Researcher: What is the target, and where does the binder sit?

Modeller: The target is a putative 4-hydroxy-4-methyl-2-oxoglutarate aldolase from Salipiger, and the chain shown may be only one domain of it.
Target sequence: MSEGFRIREYWTRAKTADVERGKTLPVSNISDVMSRRVGAPADLRPMHRGGQLSGPALTVSVRPGDNLMLHKALIMAQPGDVIVVDAGGALDNAIMGELMLARAVQSGVAGVVIWGAIRDAAGIAQQDTPVFASGVSHRGPYKDGPGEIGFPISLGSMVVNPGDLVVGDDDGILVLPREAAAEILDRADKKHASEERQLETTLKGAYDGAWIDEALHRLGCEFVS

Modeller: The binder is a minibinder of 85 residues.
Starting design: GKYYTIKYGDFTIYIFPQKNKVSLRIEHETDDDVFFITVKKTESGEIKLTYQSEDVEVLKKKGKLTEEQLKEFIELAKKLFKELN

Predicted structure:
């Protein structure tokens, strides 16, 4: 019974300095410097009042519709962790509601990400603690397992290793490999600063669009009169 | 999450105050591993201190954490909890 039903209690976590930098940058800017191929399923949306998520992943996999391992993860969580649950994107049964969110808040997590369904959506929408989910269901969970904690999971095509840096905002969820987070964030800082300068230029009415016609001509666009 | 930061030798200590609870996240400047010390007031009013002994043992085996330093961090956690209550 150990296959697919395991708990790993020790993993290296993203450093606090990288977590703090992750709170200051748009997810889209970080995604841009990661080749835009790496991202959570688009159906992962904020269910809370709004705001940014950043923290090291506490990875959880569950049988779709089951929350036994999520209950255990809430016991294991440390301040600043982001609980990340692979429930296969299943929406038939909610695996978390307001009572479990209250336990997560008490443990000091930075937030919860569920590739799956939650319930109590109206109450959760009033909370400041970030909750991302793929949908909402009124049907309650099973509590039988199996599942894993502290092992790699996958949210669609996005691999999440325990301790990786999870960032989130209104544009969604992204995961940075722990060991590469500082380098990625350096590049994202430069991208963000460039975009802020471009926005300022545009708001002053000085946007330079010359590249557009250049690209259209280079790519073979026919201009018809 | 608001937190405070102090330097303590080769360590950076992040302090997470919460209602009836203080958690310390302790990071070594040259090691990837971290550990937590938590002091909390239980529902019965009892004060309880815990830490992740597994993470502590890893740092000890690497020679990056001594028993004396651990005791100092534990006493710091208790002092900070007392000052918040």
């Amino acid at each position: 019974m150990s296959e697919g039903f395991r708990i790993r209690e020790y993993w290296t976590r993203a450093k606090t300095a990288d977590v703090e930098r992750g709170k200051t940058l748009p997810v889209s800017n970080i995604s841009d410097v990661m080749s835009r191929r790496v991202g959570a399923p688009a159906d992962l949306r904020p269910m809370h009042r709004g705001g940014q998520l950043s923290g090291p992943a506490l990875t959880v996999s569950v049988r779709p519709g089951d929350n036994l391992m999520l209950h255990k993860a809430l016991i294991m969580a440390q301040p600043g962790d982001v609980i990340v649950v692979d429930a296969g994107g299943a929406l038939d049964n909610a695996i978390m509601g307001e009572l479990m969110l209250a336990r997560a808040v008490q443990s000091g997590v930075a937030g919860v990400v569920i590739w799956g369904a939650i319930r109590d959506a109206a109450g959760i929408a009033q909370q400041d603690t970030p909750v991302f989910a793929s949908g909402v269901s009124h049907r309650g969970p099973y509590k039988d397992g199996p599942g894993e904690i502290g092992f790699p999971i996958s949210l669609g095509s996005m691999v999440v290793n325990p301790g990786d840096l999870v960032v989130g905002d209104d544009d969604g969820i992204l995961v940075l490999p722990r060991e590469a987070a500082a380098e990625i964030l350096d590049r994202a800082d430069k991208k963000h600063a460039s975009e802020e300068r471009q926005l300022e230029t545009t708001l002053k009415g000085a946007y330079d669009g010359a590249w557009i016609d250049e690209a259209l001509h280079r790519l073979g666009c026919e201009f018809v009169s | 999450g608001k937190y405070y930061t102090i330097k303590y030798g080769d360590f950076t200590i992040y302090i997470f105050p919460q209602k009836n609870k203080v958690s310390l996240r302790i990071e070594h400047e040259t090691d990837d591993d971290v550990f937590f010390i938590t002091v909390k007031k239980t529902e019965s009013g009892e004060i309880k201190l815990t830490y992740q002994s597994e993470d502590v043992e890893v740092l000890k085996k690497k020679g990056k954490l001594t028993e004396e330093q651990l005791k100092e961090f534990i006493e710091l956690a208790k002092k900070l909890f007392k000052e918040l209550n």

Modeller: The site combines a loop, E9 to K15, with the start of a helix at T16 and E20. Beside it lie a loop around A77, Q78 and P79, a stretch from Q106 to G108, and R178. It is mixed ground: charged residues next to exposed Y10 and P79. The binder covers it mostly with strands 2, 3 and 4 and nearby loops. Structures and binding effects alike are computed, read from a structure prediction model's scoring of the interface, and not measured.

Researcher: The first round is S23E, on strand 3. What does S23 do?

Modeller: The binder's S23 is a small side chain resting against the target's P79. With the swap, the design ranks worse, so the baseline stays as it is. E23 has no reliably predicted position. A likely reason is that a larger, charged side chain suits the space beside a nonpolar proline less well.

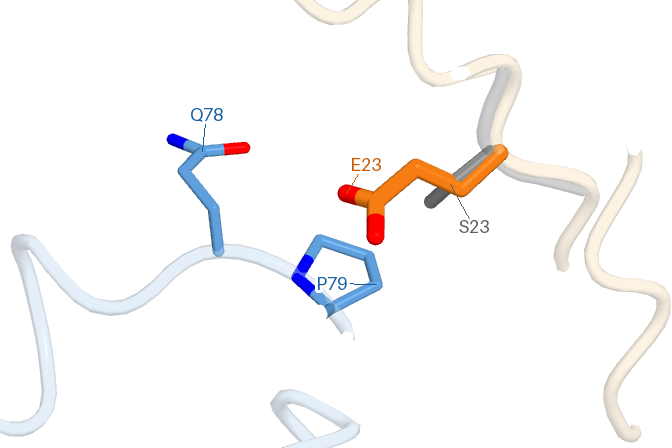
S23E on the binder, with the old side chain in gray, the new one in orange and the target's Q78 and P79 in blue. Throughout, dashed lines are the polar contacts of just the one model drawn; the text follows the consensus of the predictions, so the two can differ.

Researcher: Next is Q18L, on strand 2.

Modeller: Q18 only grazes the target's V105, Q106 and G108. The swap ranks far better and becomes part of the baseline. L18 now packs against G108, and elsewhere the binder's V34 settles on K15 and forms a backbone H-bond to Y10. Probably a nonpolar side chain suits this contact better than a polar one that makes no H-bond here.

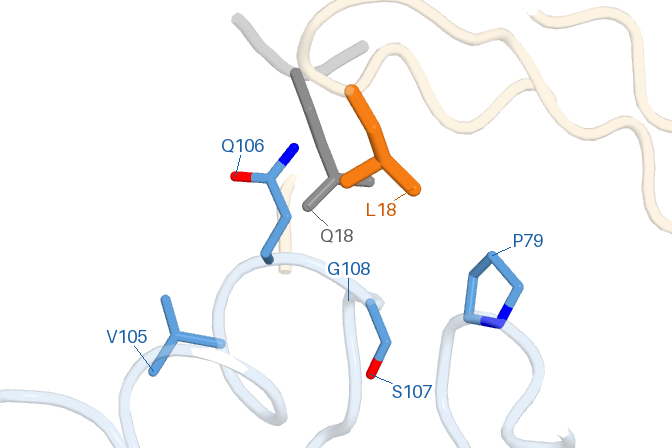
Q18L on the binder, near the target's P79, V105, Q106, S107 and G108.

Researcher: Then two swaps together, R25N on strand 3 and F36L on strand 4. What is at stake?

Modeller: R25 H-bonds to T16 and to the backbone of A14, though it also lies near the like-charged R13. F36 packs on R13, Q78 and P79. The pair is predicted to destabilize the complex strongly, and the baseline is kept. Neither new side chain is placed with confidence. N25 is shorter and uncharged and L36 lacks an aromatic ring, so either could be to blame; the round can't separate them.

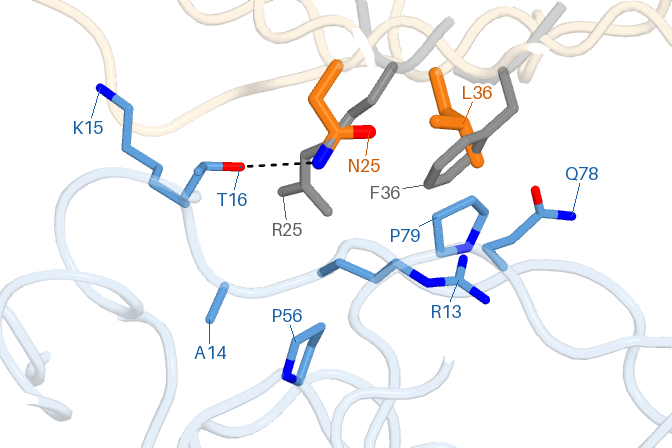
R25N and F36L on the binder, with the target's R13, A14, K15, T16, P56, Q78 and P79.

Researcher: What about F36Q alone?

Modeller: The baseline still has F36 against R13, Q78 and P79. This swap is a far poorer predicted binder and is dropped. Q36 has no dependable position. The inference is that a polar, non-aromatic side chain can't replace the ring's packing.

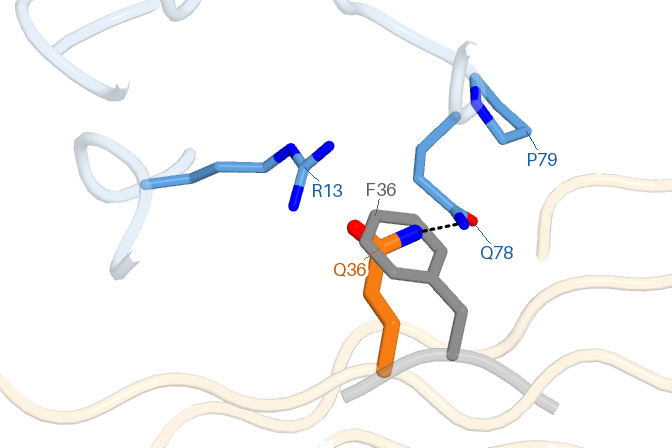
F36Q on the binder, facing the target's R13, Q78 and P79.

Researcher: And R25K, which keeps the positive charge?

Modeller: R25 starts with its H-bonds to T16 and the A14 backbone. The swap ranks about level, so R25 stays in the baseline. K25 keeps the H-bond to T16 but not the one to A14, and V34 loses its contacts with Y10 and K15. Perhaps a long, positively charged side chain is enough to hold the position.

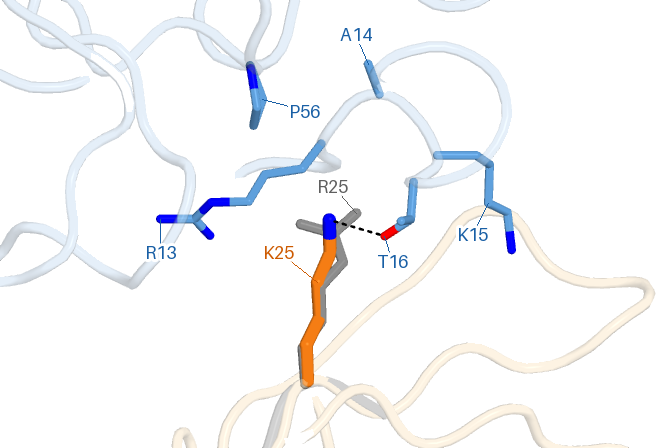
R25K on the binder, beside the target's R13, A14, K15, T16 and P56.

Researcher: The next round pairs R25H with D32T, in the loop after strand 3.

Modeller: R25 has the H-bonds just described, and D32 forms a salt bridge with the target's R178. Together the swaps are predicted to bind much more weakly, and the baseline stands. H25 packs on P79 instead, while T32 only brushes T12, R13, K15 and R178. F36 also loses its packing on P79. The uncharged T32 can't keep the salt bridge, which may contribute, but the two effects remain tangled.

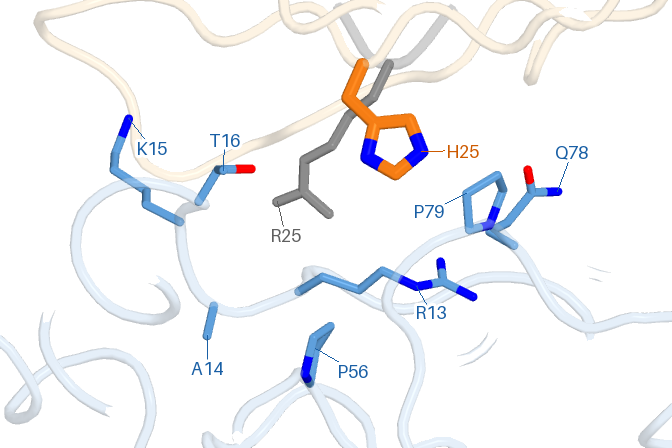
R25H on the binder, with the target's R13, A14, K15, T16, P56, Q78 and P79.

Researcher: Now K21R on strand 3, together with F36Y.

Modeller: K21 merely skims Q106 and S107; F36 packs as before. The pair ranks better, and both swaps enter the baseline. R21 lightly touches A77, Q78, P79 and S107, while Y36 keeps all of F36's packing. The binder's E54 gains packing on Y10, as D55 loses its own and V34 loses its backbone H-bond there. These contacts don't clearly explain the gain, nor show which swap brings it.

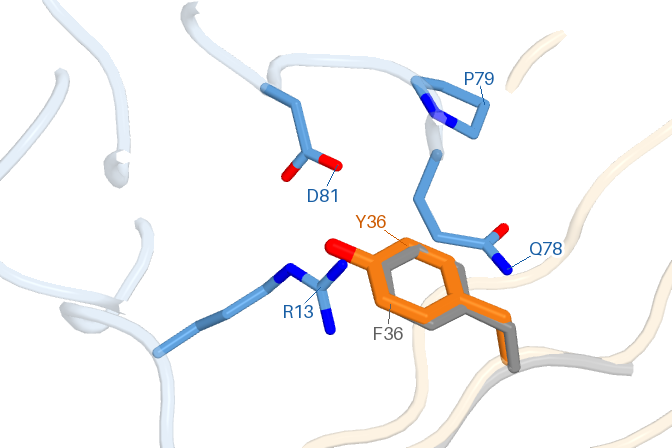
F36Y on the binder, near the target's R13, Q78, P79 and D81.

Researcher: Next, Y14T on strand 2 with E27Y on strand 3.

Modeller: Y14 packs on T16. E27 packs on K15 and H-bonds to T16, both its side chain and its backbone. The double swap is a far poorer predicted binder, and the baseline is unchanged. Neither new side chain has a trustworthy position. Y27 gives up the negative charge near K15 and T14 gives up an aromatic ring; either loss may matter.

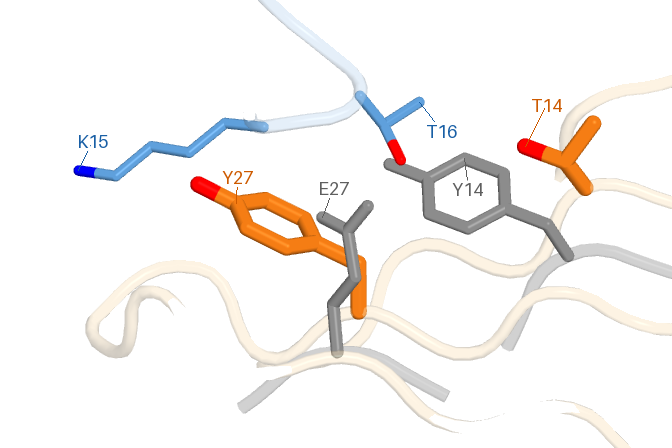
E27Y and Y14T on the binder, with the target's K15 and T16.

Researcher: What does D33F do, in the loop before strand 4?

Modeller: D33 H-bonds to T12. The swap makes no real difference to the ranking, and D33 is retained. F33 scarcely meets K15, but the backbone of K19 gains an H-bond to Q106, and Y36 gains one to the backbone of P79. Those gains may offset the lost one.

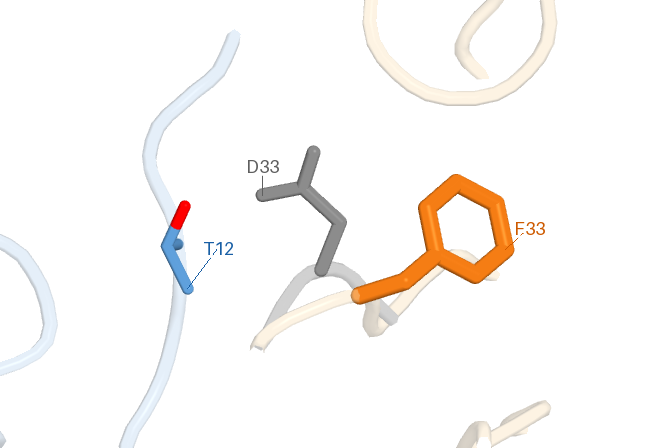
D33F on the binder, close to the target's T12.

Researcher: And Y3R, in the loop near the start of the chain?

Modeller: Y3 both packs on and H-bonds to the target's E20. With arginine there, the complex is predicted to be less stable, so Y3 remains. R3 does form a salt bridge with E20, as opposite charges would suggest. It seems that this doesn't make up for the tyrosine's combined packing and H-bond.

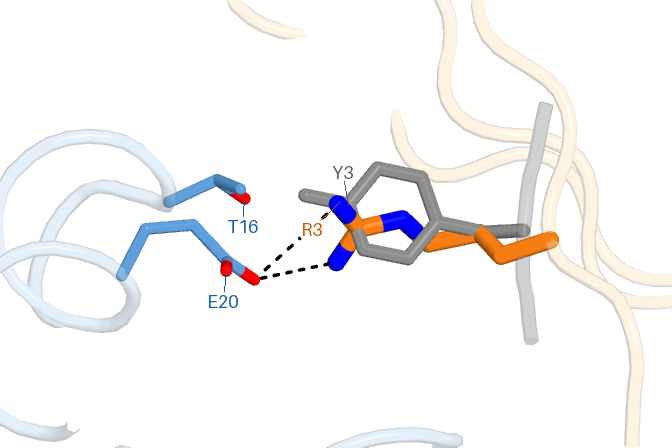
Y3R on the binder, with the target's T16 and E20.

Researcher: Now E27N, by itself.

Modeller: E27 has its packing on K15 and its H-bonds to T16. This swap is predicted to bind far more weakly and isn't kept. N27 just grazes T16. H28 and D31 lose backbone H-bonds to K15, and R25 loses its H-bond to the A14 backbone. N27 is shorter and has no negative charge to set against K15, a plausible cause.

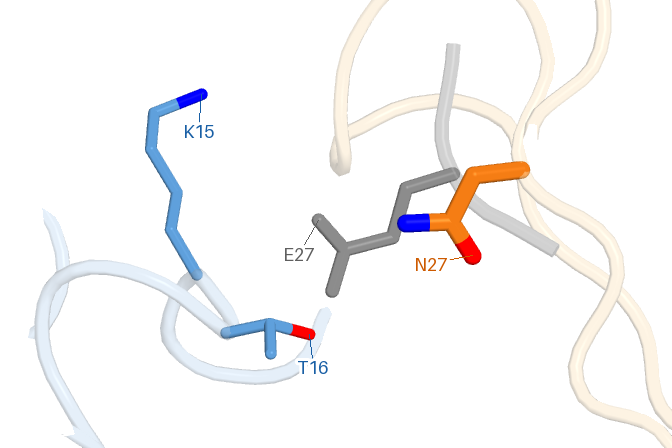
E27N on the binder, beside the target's K15 and T16.

Researcher: R25T puts a short, uncharged side chain at 25. How does it fare?

Modeller: R25's H-bonds to T16 and the A14 backbone are again at stake. The swap ranks far worse, and the baseline keeps R25. T25 isn't confidently positioned. Being short and uncharged, threonine probably can't do what arginine or lysine does here.

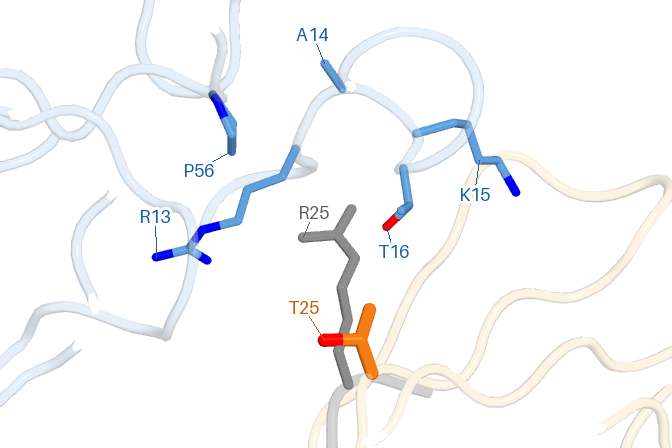
R25T on the binder, with the target's R13, A14, K15, T16 and P56.

Researcher: What if E27 is cut back, as E27A?

Modeller: That puts the K15 packing and both T16 H-bonds in question. The result is a much poorer predicted binder, and E27 stays. A27 has no lasting contact with the target. D31 picks up contacts with K15 and T16, and K19 a backbone H-bond to Q106, yet H28 and R25 lose theirs to K15 and A14. Alanine has neither charge nor polar group, which likely explains the drop.

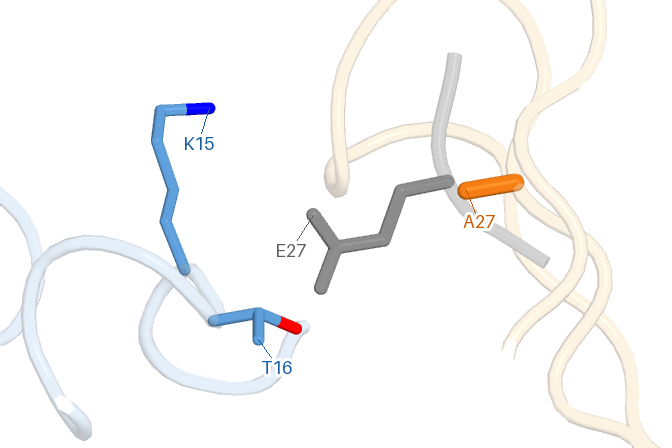
E27A on the binder, near the target's K15 and T16.

Researcher: Next is D55P, on helix 1.

Modeller: D55 makes only slight contact with Y10. The swap is predicted to stabilize the complex and joins the baseline. P55 packs on Y10, D33 now H-bonds to Y10, and Q52 trades its packing there for an H-bond to the backbone of E9. A nonpolar proline plausibly suits the aromatic Y10 better than a charged aspartate.

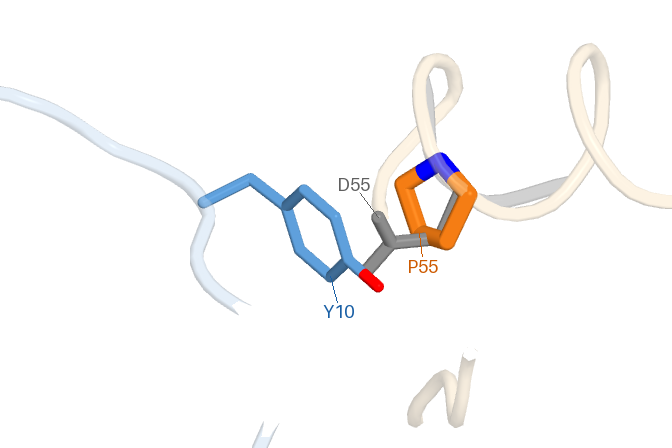
D55P on the binder, against the target's Y10.

Researcher: E27Q is close to glutamate in size but has no charge. Does it hold?

Modeller: E27 still packs on K15 and H-bonds to T16. The glutamine version ranks worse, and the baseline holds. Q27 keeps no steady contact, and the H-bonds from R25 to A14 and from H28 to K15 disappear, though R25 finds the backbone of P79. Since size barely changes, the missing negative charge near K15 is the likeliest reason.

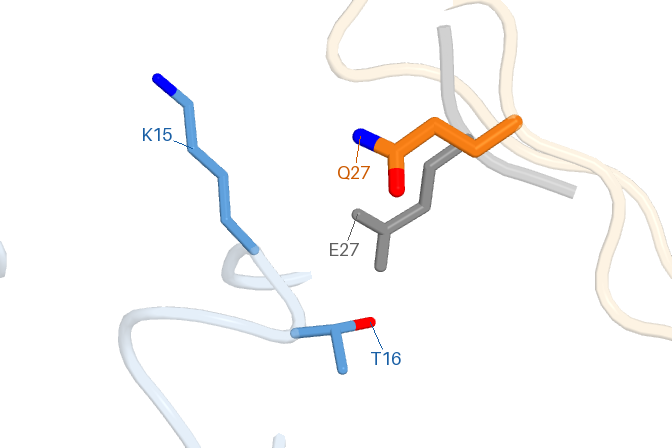
E27Q on the binder, with the target's K15 and T16.

Researcher: And V34L, in the loop leading into strand 4?

Modeller: V34 packs on K15. The swap leaves the prediction essentially unchanged, so V34 stays. L34 packs on R13 instead. Y36 gains an H-bond to the P79 backbone while R25 loses its H-bond to T16. One nonpolar side chain replaces another, which may be why little changes.

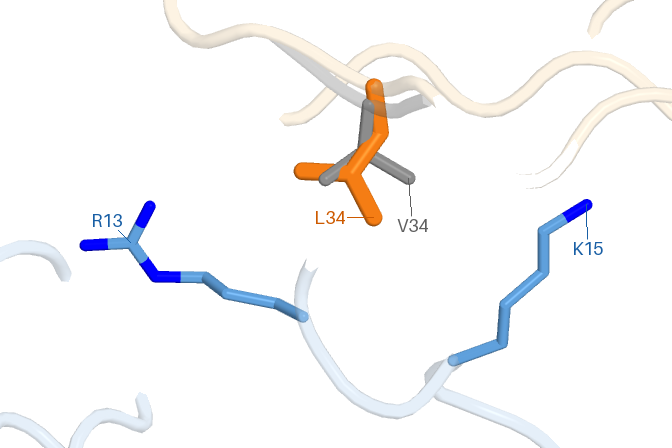
V34L on the binder, between the target's R13 and K15.

Researcher: Then Y36W with E54D, on helix 1.

Modeller: Y36 packs on R13, Q78 and P79; E54 packs on Y10. The pair is predicted to destabilize the complex badly, and the baseline is left alone. W36 keeps R13 and Q78 but loses P79, D54 has no steady contact, and V34 comes off K15. Tryptophan's bulk or aspartate's shorter reach could be responsible; the round doesn't say which.

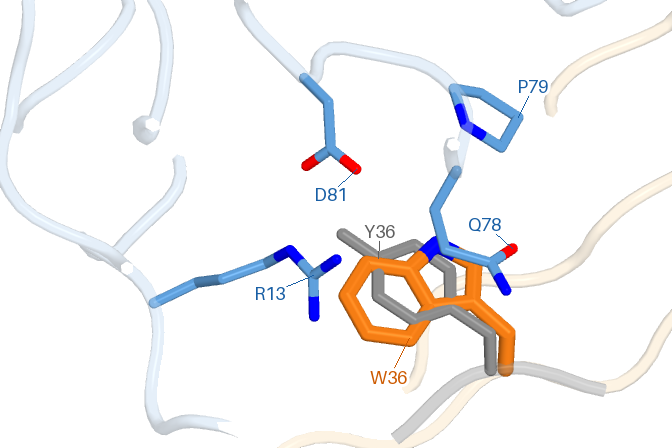
Y36W on the binder, with the target's R13, Q78, P79 and D81.

Researcher: So which design is best overall?

Modeller: The baseline carrying Q18L, K21R, F36Y and D55P, which ranks far better than the starting design.
Final design: GKYYTIKYGDFTIYIFPLKNRVSLRIEHETDDDVFYITVKKTESGEIKLTYQSEPVEVLKKKGKLTEEQLKEFIELAKKLFKELN

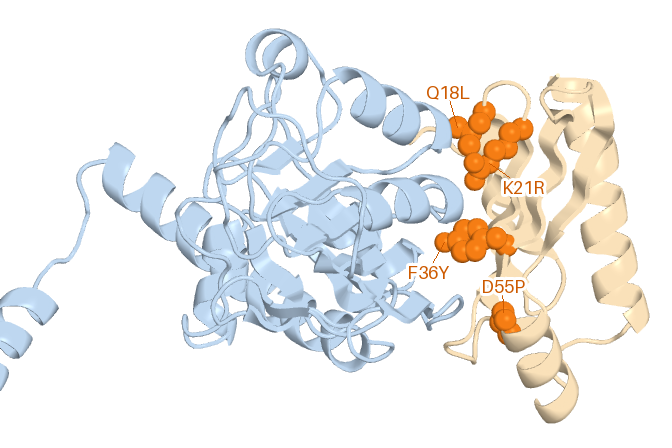
The whole final complex, with the target in pale blue, the binder in pale orange and the changed side chains as orange spheres.

Researcher: What does this target want from a binder?

Modeller: The predictions favor a negative charge at 27, facing K15 and T16: N, A and Q each do worse alone, and Y does so alongside Y14T. At 25 they favor a long, positive side chain. Lysine matches arginine, threonine alone is much poorer, and N and H fail only in company.

Position 36 favors an aromatic ring over R13, Q78 and P79. Glutamine alone is much poorer; tyrosine does well alongside K21R, while leucine and tryptophan are tested only in pairs.

Nonpolar side chains are favored at 18, against G108, and at 55, against Y10. Position 23 prefers small serine to glutamate beside P79, and position 3 prefers tyrosine to arginine at E20. Positions 33 and 34 tolerate the one swap tried at each. Keeping D32 opposite R178 looks sensible, but no round tests it alone.

What to avoid, then, is losing the charge at 25 or 27, losing the ring at 36, or putting a charge against P79 at 23.